The target was the fetuin-A-type cystatin domain of pig alpha-2-HS-glycoprotein: KVCPNCPLLAPLNDSRVVHAAESALAAFNAQSNGSYLQLVEISRAQLVPLSASVSVEFAVAVTDCVAKEAYSPTKCNLLVEKQYGFCKGTVTAKVNEEDVAVTCTVFQTQPV

The starting binder was an antibody Fv: VH: QVQLVQSGAEVKKPGASVKVSCKAFGYDFTNYNIHWVRQAPGQGLEWVGWIIPNNGNTRYAQKFQGRVTMTRDTSISTAYMELSRLRSDDTAVYYCARTRGRNSVFTIKYWGQGTMVTVSS VL: DIQMTQSPSSVSASVGDRVTIACQASQSVKFFLNWYQQRPGKAPQLLIYKAETLASGVPSRFSGSGSGTDFTLTINSLQPEDFATYYCQQGIVIPFTFGGGTKLEIK

Modelled complex:
Amino acid sequence: KVCPNCPLLAPLNDSRVVHAAESALAAFNAQSNGSYLQLVEISRAQLVPLSASVSVEFAVAVTDCVAKEAYSPTKCNLLVEKQYGFCKGTVTAKVNEEDVAVTCTVFQTQPV
Amino acid sequence: QVQLVQSGAEVKKPGASVKVSCKAFGYDFTNYNIHWVRQAPGQGLEWVGWIIPNNGNTRYAQKFQGRVTMTRDTSISTAYMELSRLRSDDTAVYYCARTRGRNSVFTIKYWGQGTMVTVSS
Amino acid sequence: DIQMTQSPSSVSASVGDRVTIACQASQSVKFFLNWYQQRPGKAPQLLIYKAETLASGVPSRFSGSGSGTDFTLTINSLQPEDFATYYCQQGIVIPFTFGGGTKLEIK
Repeated sequence: KVCPNCPLLAPLNDSRVVHAAESALAAFNAQSNGSYLQLVEISRAQLVPLSASVSVEFAVAVTDCVAKEAYSPTKCNLLVEKQYGFCKGTVTAKVNEEDVAVTCTVFQTQPV
Repeated sequence: QVQLVQSGAEVKKPGASVKVSCKAFGYDFTNYNIHWVRQAPGQGLEWVGWIIPNNGNTRYAQKFQGRVTMTRDTSISTAYMELSRLRSDDTAVYYCARTRGRNSVFTIKYWGQGTMVTVSS
Repeated sequence: DIQMTQSPSSVSASVGDRVTIACQASQSVKFFLNWYQQRPGKAPQLLIYKAETLASGVPSRFSGSGSGTDFTLTINSLQPEDFATYYCQQGIVIPFTFGGGTKLEIK
């Protein structure tokens, strides 16, 4: 290959992929003013070997916890009427740092 | 050469307030969360809360809700923690600390030198 | 809150010894477990993050292992500078919580 820093699709069960998704979601929840989100499944992952980057796309479900309150994740239950969202995250390992970028969008439920 | 430099020791009476400052050097202050962690003499470490300097958003441990306020001044790369209605069990060294990476909020790497706050009558 | 329990609370050991420190969480923290070293009169220093990854500049005689609720810090061939207090810390949910510490002393 002539493109050494191009994204490569990665197995979804790769430990780097799982750690990246968990780290991205944890960073989103820690800074969120909305509901605490749980990981449902990882749908896509890419590795960029030369930049030590893992990009992940994953589905999330909304829980009954408010993210900014101090909660144990095991006490958060999914809503009775399930509500889902989608996140994109990138974890980049640098020499002395690990940068996380994440965006999440919760799908709008229809008003009654 | 990330460095966090904190204000000097404080002696306070019960009921008073204290405001500790933490000036950041060697990095872009707005890109990394600042944690506050305290340690009572001879005791372990206790997380007080954090601030996101970019937007000023905070999270506090429940036991400090209503008594702690964390702020920042991005123009001088300085974070502040104010603790009110002090009592003797607030006597501790208070550390400010920065995360290991951008939005890598769960791992603290860089610590200030600590500020001793003594509350005595 | 997630409680972090360290054992032992203190250890007396000699230079060259191997020491193992345990940390147990009251519920799963997955891999969000950090270890810190604190020398007397100094701020804590990061040793290990994500349960098993050595921080930059930390000697290879330190290692971490575990996931979920049970974690271990191991120091092989103790050096004089390793006599300090060690703390584990969970980073999965606020409030972030630390273990009670393990003081490592010269025998």

The site comprised a helix bearing H19 to Q31, an acidic strand region from N96 to A101, and a patch formed by Y36 and A67 to T74. Numbering is sequential along each chain; antibody residues are marked VH or VL, and unmarked residues belong to the target. All structures and outcomes were computed, and none was tested by experiment.

The first mutant was VH K109L + VL K30R + VL E52S + VL I94G. VH K109 had grazed N96, VL K30 had formed a salt bridge with E22, VL I94 had brushed K68 to Y71, and VL E52 had no stable contact. Predicted affinity was essentially unchanged, so the starting design remained the baseline. VH L109 packed against N96 and VL R30 kept the salt bridge, but VH F106 lost contact with A26 and A27, perhaps offsetting any gain.

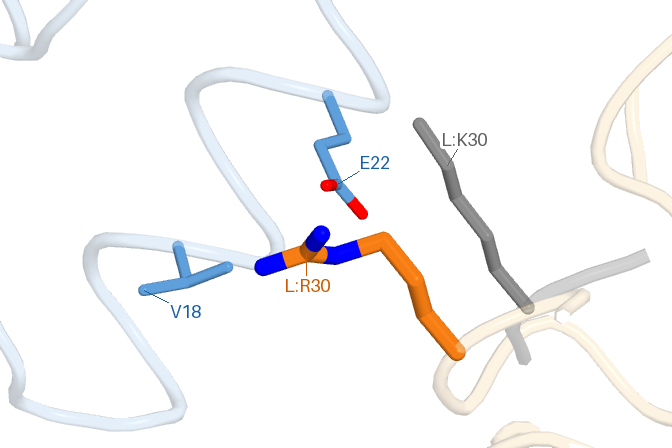
VL K30R near V18 and E22, with the old side chain gray, the new one orange and target residues blue. Throughout, dashed lines are the polar contacts of just the one model drawn; the text goes by what most predictions agree on, which may be fewer bonds.

In VH F106L + VL I94W, the phenylalanine had rested on A26, A27 and A30, while the isoleucine had only skimmed the target. The pair was expected neither to help nor to hurt and was set aside. VH L106 met S23 and A26, and VL W94 reached Y36, A70 and P73. Contacts were both gained and lost elsewhere, suggesting that the added bulk merely redistributed them.

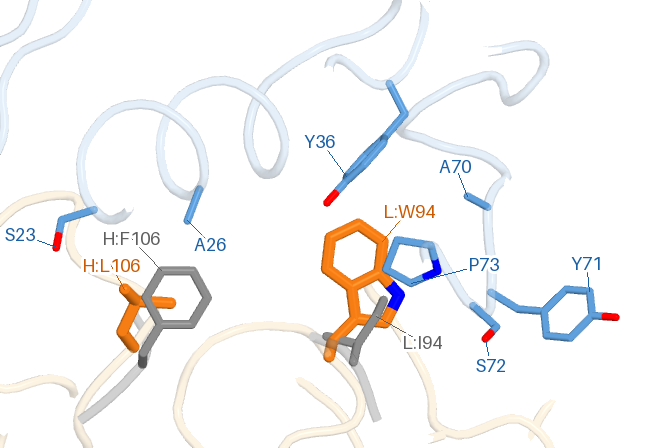
VL I94W and VH F106L near S23, A26, Y36, A70 and P73, with the old binder overlaid on the new pose.

Next came VH S104T + VL K30R + VL I94A + VL F96Y. VH S104 had lightly touched E98 and V100, VL K30 had paired with E22, VL I94 had brushed K68 to Y71, and VL F96 had no steady partner. Predicted affinity was higher, and this mutant became the baseline. VL Y96 now grazed A30, while the other three gained no contacts. Elsewhere, VH W50 and the backbone of VH N103 engaged Q31, and VH R59 hydrogen-bonded to the A67 backbone. The benefit may have been indirect and could not be assigned to one substitution.

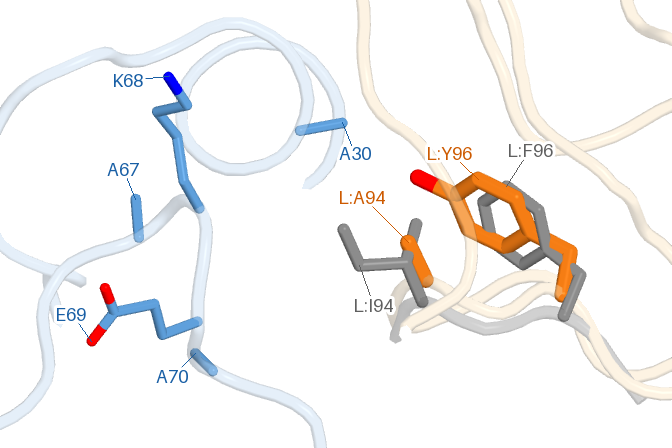
VL I94A and VL F96Y near A30 and A67 to A70.

VH R102S + VH N103R + VH V105I + VL G91S chiefly altered CDR-H3. VH R102 had formed a salt bridge with D99 and paired backbones with V100, VH N103 had hydrogen-bonded to Q31 and V100, and VH V105 had touched A30. VL G91 had no stable contact. The set was expected to hurt greatly and was dropped. No reliable complex emerged, so a weakened hold on the strand was only a plausible explanation.

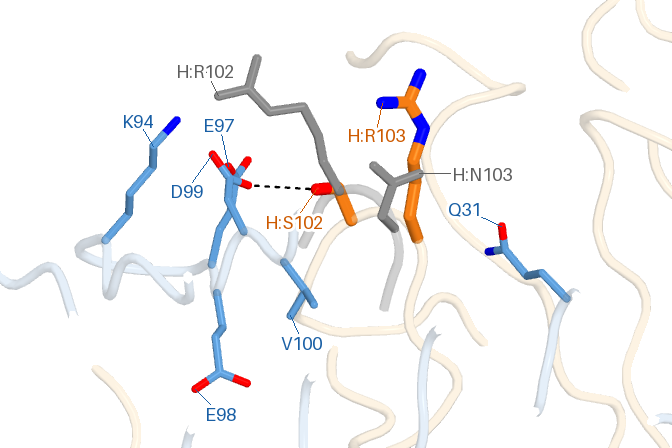
VH R102S and VH N103R near Q31, K94 and E97 to V100.

In VH I52N + VL I92L, the VH isoleucine had packed against Q31, whereas the VL isoleucine had no steady partner. Predicted affinity was much higher, and both substitutions entered the baseline. VH N52 hydrogen-bonded to Q31, and VL L92 brushed A26 and P73. Giving the glutamine amide a polar partner was the likeliest reason, although neither substitution was tried alone.

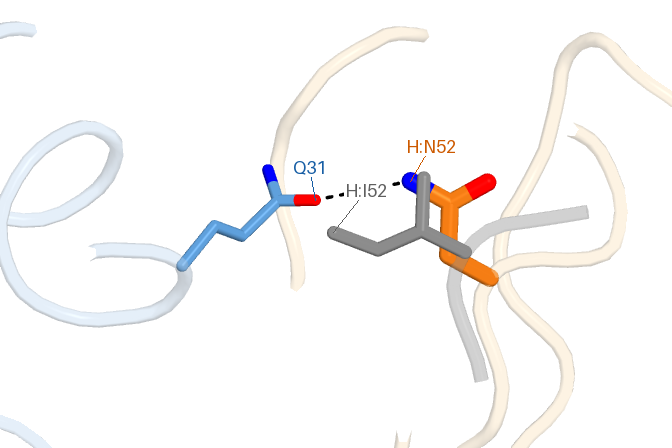
VH I52N beside Q31.

VH D28T + VH T99S + VH I108M + VL A55L changed four residues that lacked stable target contacts. Predicted affinity stayed level, and the baseline was kept. VL L55 packed against N96, while VH R98 and VH R100 gained salt bridges to E97 and E98, respectively. Lost packing at E22 and P73 may have balanced these additions.

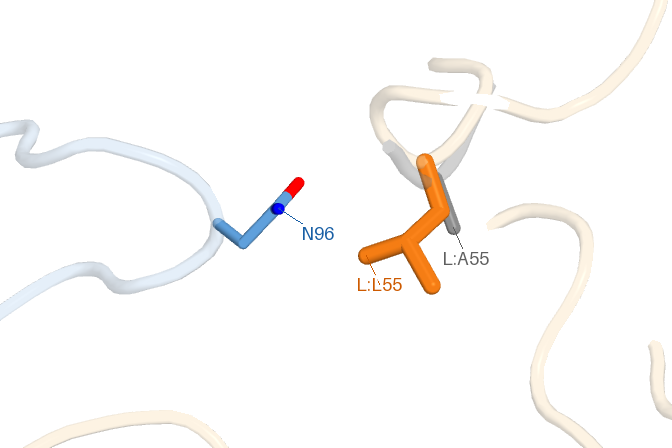
VL A55L beside N96.

The next mutant was VH W50Q + VH R100Q + VL F31Y + VL F32L. VH W50 had covered Q31, VH R100 had lain against N96 and E97, and the two phenylalanines had together spanned H19, E22, S23 and A26. With predicted affinity lower, it was discarded. VL Y31 added hydrogen bonds to H19 and S23, but the other three new residues touched the target weakly or not at all. Their lost packing probably outweighed those bonds.

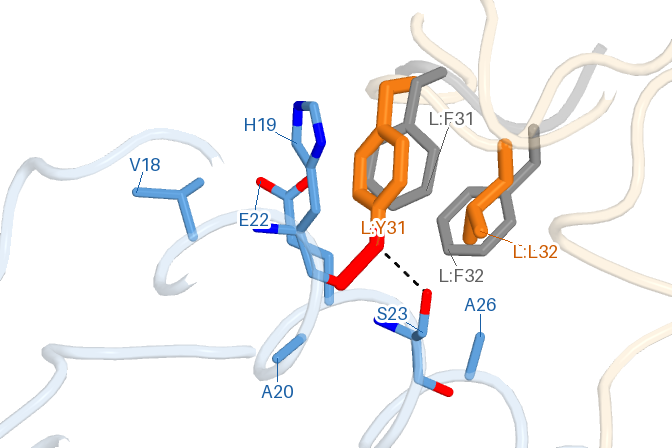
VL F31Y and VL F32L near H19, E22, S23 and A26.

In VH N52L + VH N103M + VH F106V + VL V93F, the asparagines had hydrogen-bonded to Q31 and the V100 backbone, respectively. VH F106 had touched S23, and VL V93 had met Y36 and P73. Predicted affinity was far lower, and the baseline stood. VL F93 spread over more of its patch and VH M103 packed against Q31 and V100, but both asparagine hydrogen bonds vanished, VH V106 lost contact, and VH R102 withdrew from D99. Extra nonpolar contact apparently could not replace the polar pairing.

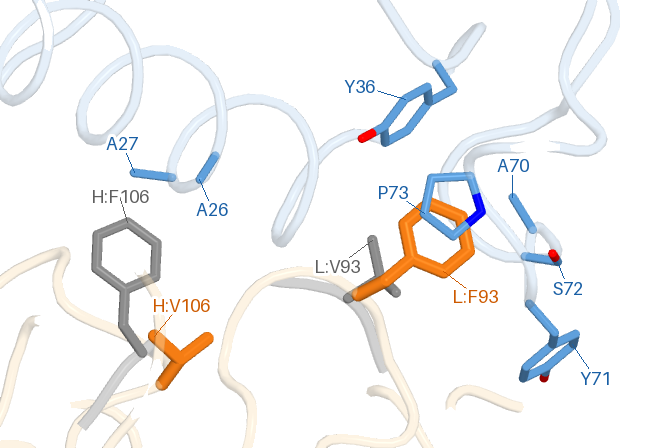
VL V93F and VH F106V near A26, A27, Y36 and A70 to P73.

VH R102S + VH N103R + VL R30K + VL A94I replaced two VH residues holding D99 and V100, a VL arginine lying against E22, and a VL alanine grazing A70 and Y71. The combination was expected to hurt severely and was not kept. VH S102 hydrogen-bonded to D99 but lacked the backbone pairing with V100, although VH R103 still bonded to that residue. VL K30 paired with E22, and VL I94 met Y71. Both mutants containing this VH pair fared badly, implicating it without separating its two members.

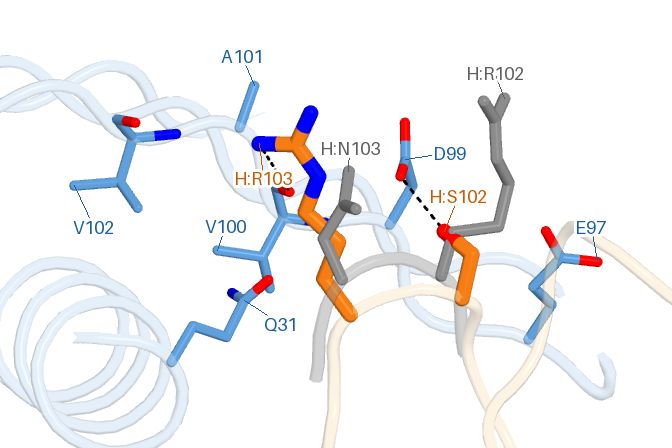
VH N103R and VH R102S near Q31, D99, V100 and A101.

In VH N33A + VH T99S + VH K109L + VL A55L, the asparagine had brushed Q31 and the lysine N96; the other two had no stable contacts. Predicted affinity was slightly higher, making this the baseline. Both leucines packed against N96, VH R98 formed a salt bridge with E97, and VH W50 regained A30. Each leucine had appeared in a neutral mutant, so the small gain might have reflected their combination or the accompanying changes.

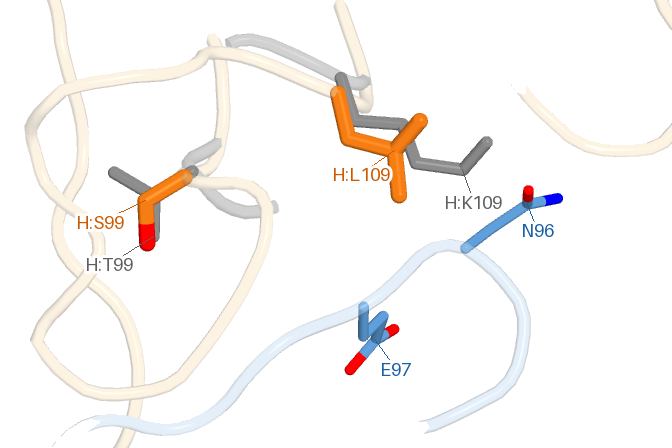
VH K109L and VH T99S with N96 and E97.

VH D28T + VH N31D + VH F106P + VH I108M followed. Of the old residues, only VH F106 had a steady partner, S23. Predicted affinity hardly moved, and the baseline was retained. None of the new residues made a stable contact, but VH V105 reached A26 and VH R102 formed a salt bridge with D99. As with the earlier leucine, the ring at VH 106 seemed dispensable.

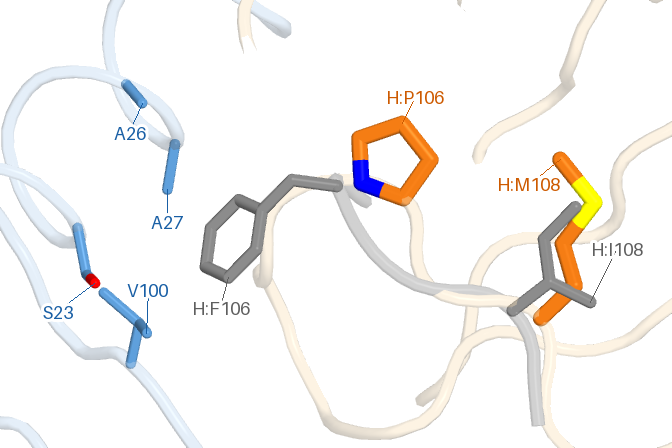
VH F106P and VH I108M with S23, A26, A27 and V100.

In VH S99D + VH T104S + VL R30S + VL A94I, the threonine had bonded to the E98 backbone and packed against E98 and V100. VL R30 had paired with E22, VL A94 had skimmed A70 and Y71, and VH S99 had no steady partner. Predicted affinity fell sharply, and the mutant was rejected. Its placement was too uncertain to interpret, though adding an acid and removing a base might have been unfavorable against this acidic site.

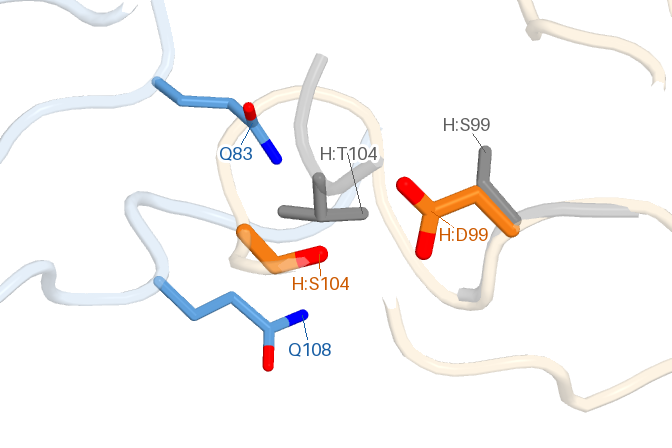
VH T104S and VH S99D with Q83 and Q108, the old binder overlaid on the new pose.

VH Y32G + VH R59M + VH Y110H + VL F32R came next. VH Y32 had hydrogen-bonded to E97, which VH Y110 had grazed. VH R59 had bonded to the backbones of N29, A30 and S32, and VL F32 had covered E22, S23 and A26. These changes were expected to hurt greatly and were not adopted. No dependable arrangement was found; losing anchors on both helix and strand was a possible cause.

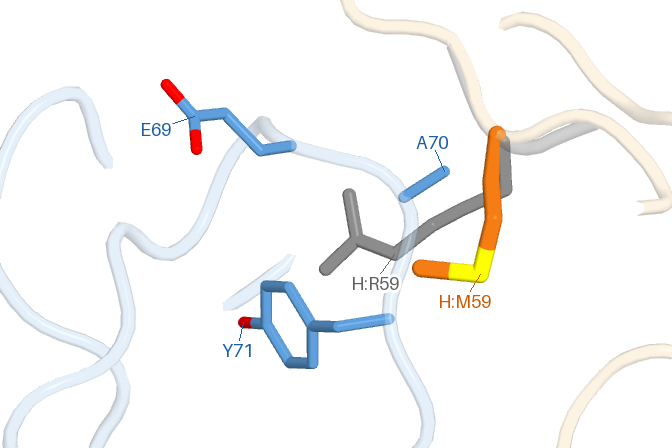
VH R59M with E69, A70 and Y71, the old binder overlaid on the new pose.

In VH G101K + VH L109Q + VL F31D + VL P95L, the glycine had brushed E98 and D99, the leucine had met N96, the phenylalanine H19 and E22, and the proline Y71. Predicted affinity was much lower, leaving the baseline in place. The complex could not be modelled with confidence, so contacts offered no explanation. An aspartate near E22 might have been repelled, and replacing glycine and proline might have reshaped the loops.

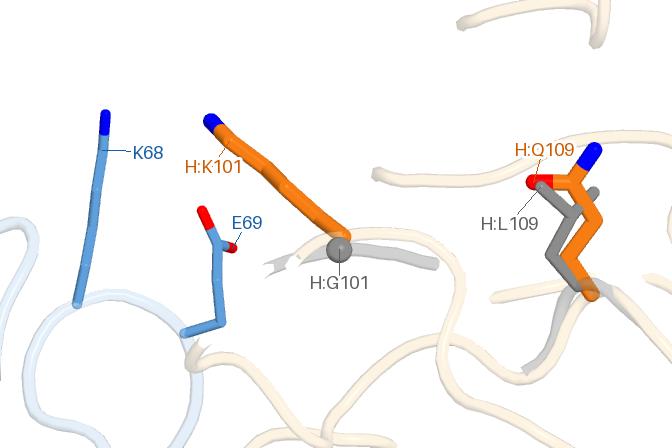
VH G101K and VH L109Q with K68 and E69, the old binder overlaid on the new pose.

The best design therefore carried N33A + I52N + T99S + S104T + K109L in VH and K30R + A55L + I92L + I94A + F96Y in VL. Its interface was confidently modelled, and its predicted affinity was far higher than at the start.

Its sequence was: VH: QVQLVQSGAEVKKPGASVKVSCKAFGYDFTNYAIHWVRQAPGQGLEWVGWINPNNGNTRYAQKFQGRVTMTRDTSISTAYMELSRLRSDDTAVYYCARSRGRNTVFTILYWGQGTMVTVSS VL: DIQMTQSPSSVSASVGDRVTIACQASQSVRFFLNWYQQRPGKAPQLLIYKAETLLSGVPSRFSGSGSGTDFTLTINSLQPEDFATYYCQQGLVAPYTFGGGTKLEIK

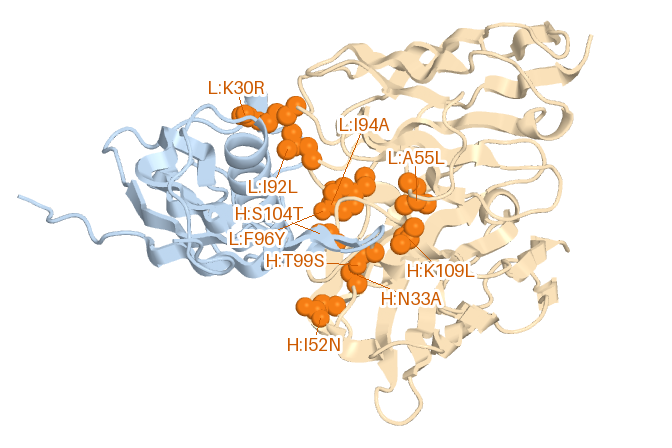
The final complex, with the target pale blue, the binder pale orange and substituted side chains as orange spheres.

Along the helix, the predictions favored an amide at VH 52 facing Q31, arginine at VH 59 to bond with the backbone, aromatic rings at VH 50, VL 31 and VL 32, and a positive charge at VL 30 opposite E22. Along the strand, they favored keeping VH Y32 and VH R100 near the acids, and VH R102, VH N103 and VH T104 against E98 to V100. Leucines at VH 109 and VL 55, beside N96, accompanied a small gain. VH 106 tolerated leucine or proline, while extra bulk at VL 93 or VL 94 brought no evident benefit. Although substitutions were always judged in groups, the predictions argued against trading hydrogen-bonding asparagines for nonpolar residues, shrinking the rings at VH 50 and VL 32, or removing positive charge opposite the target's acids.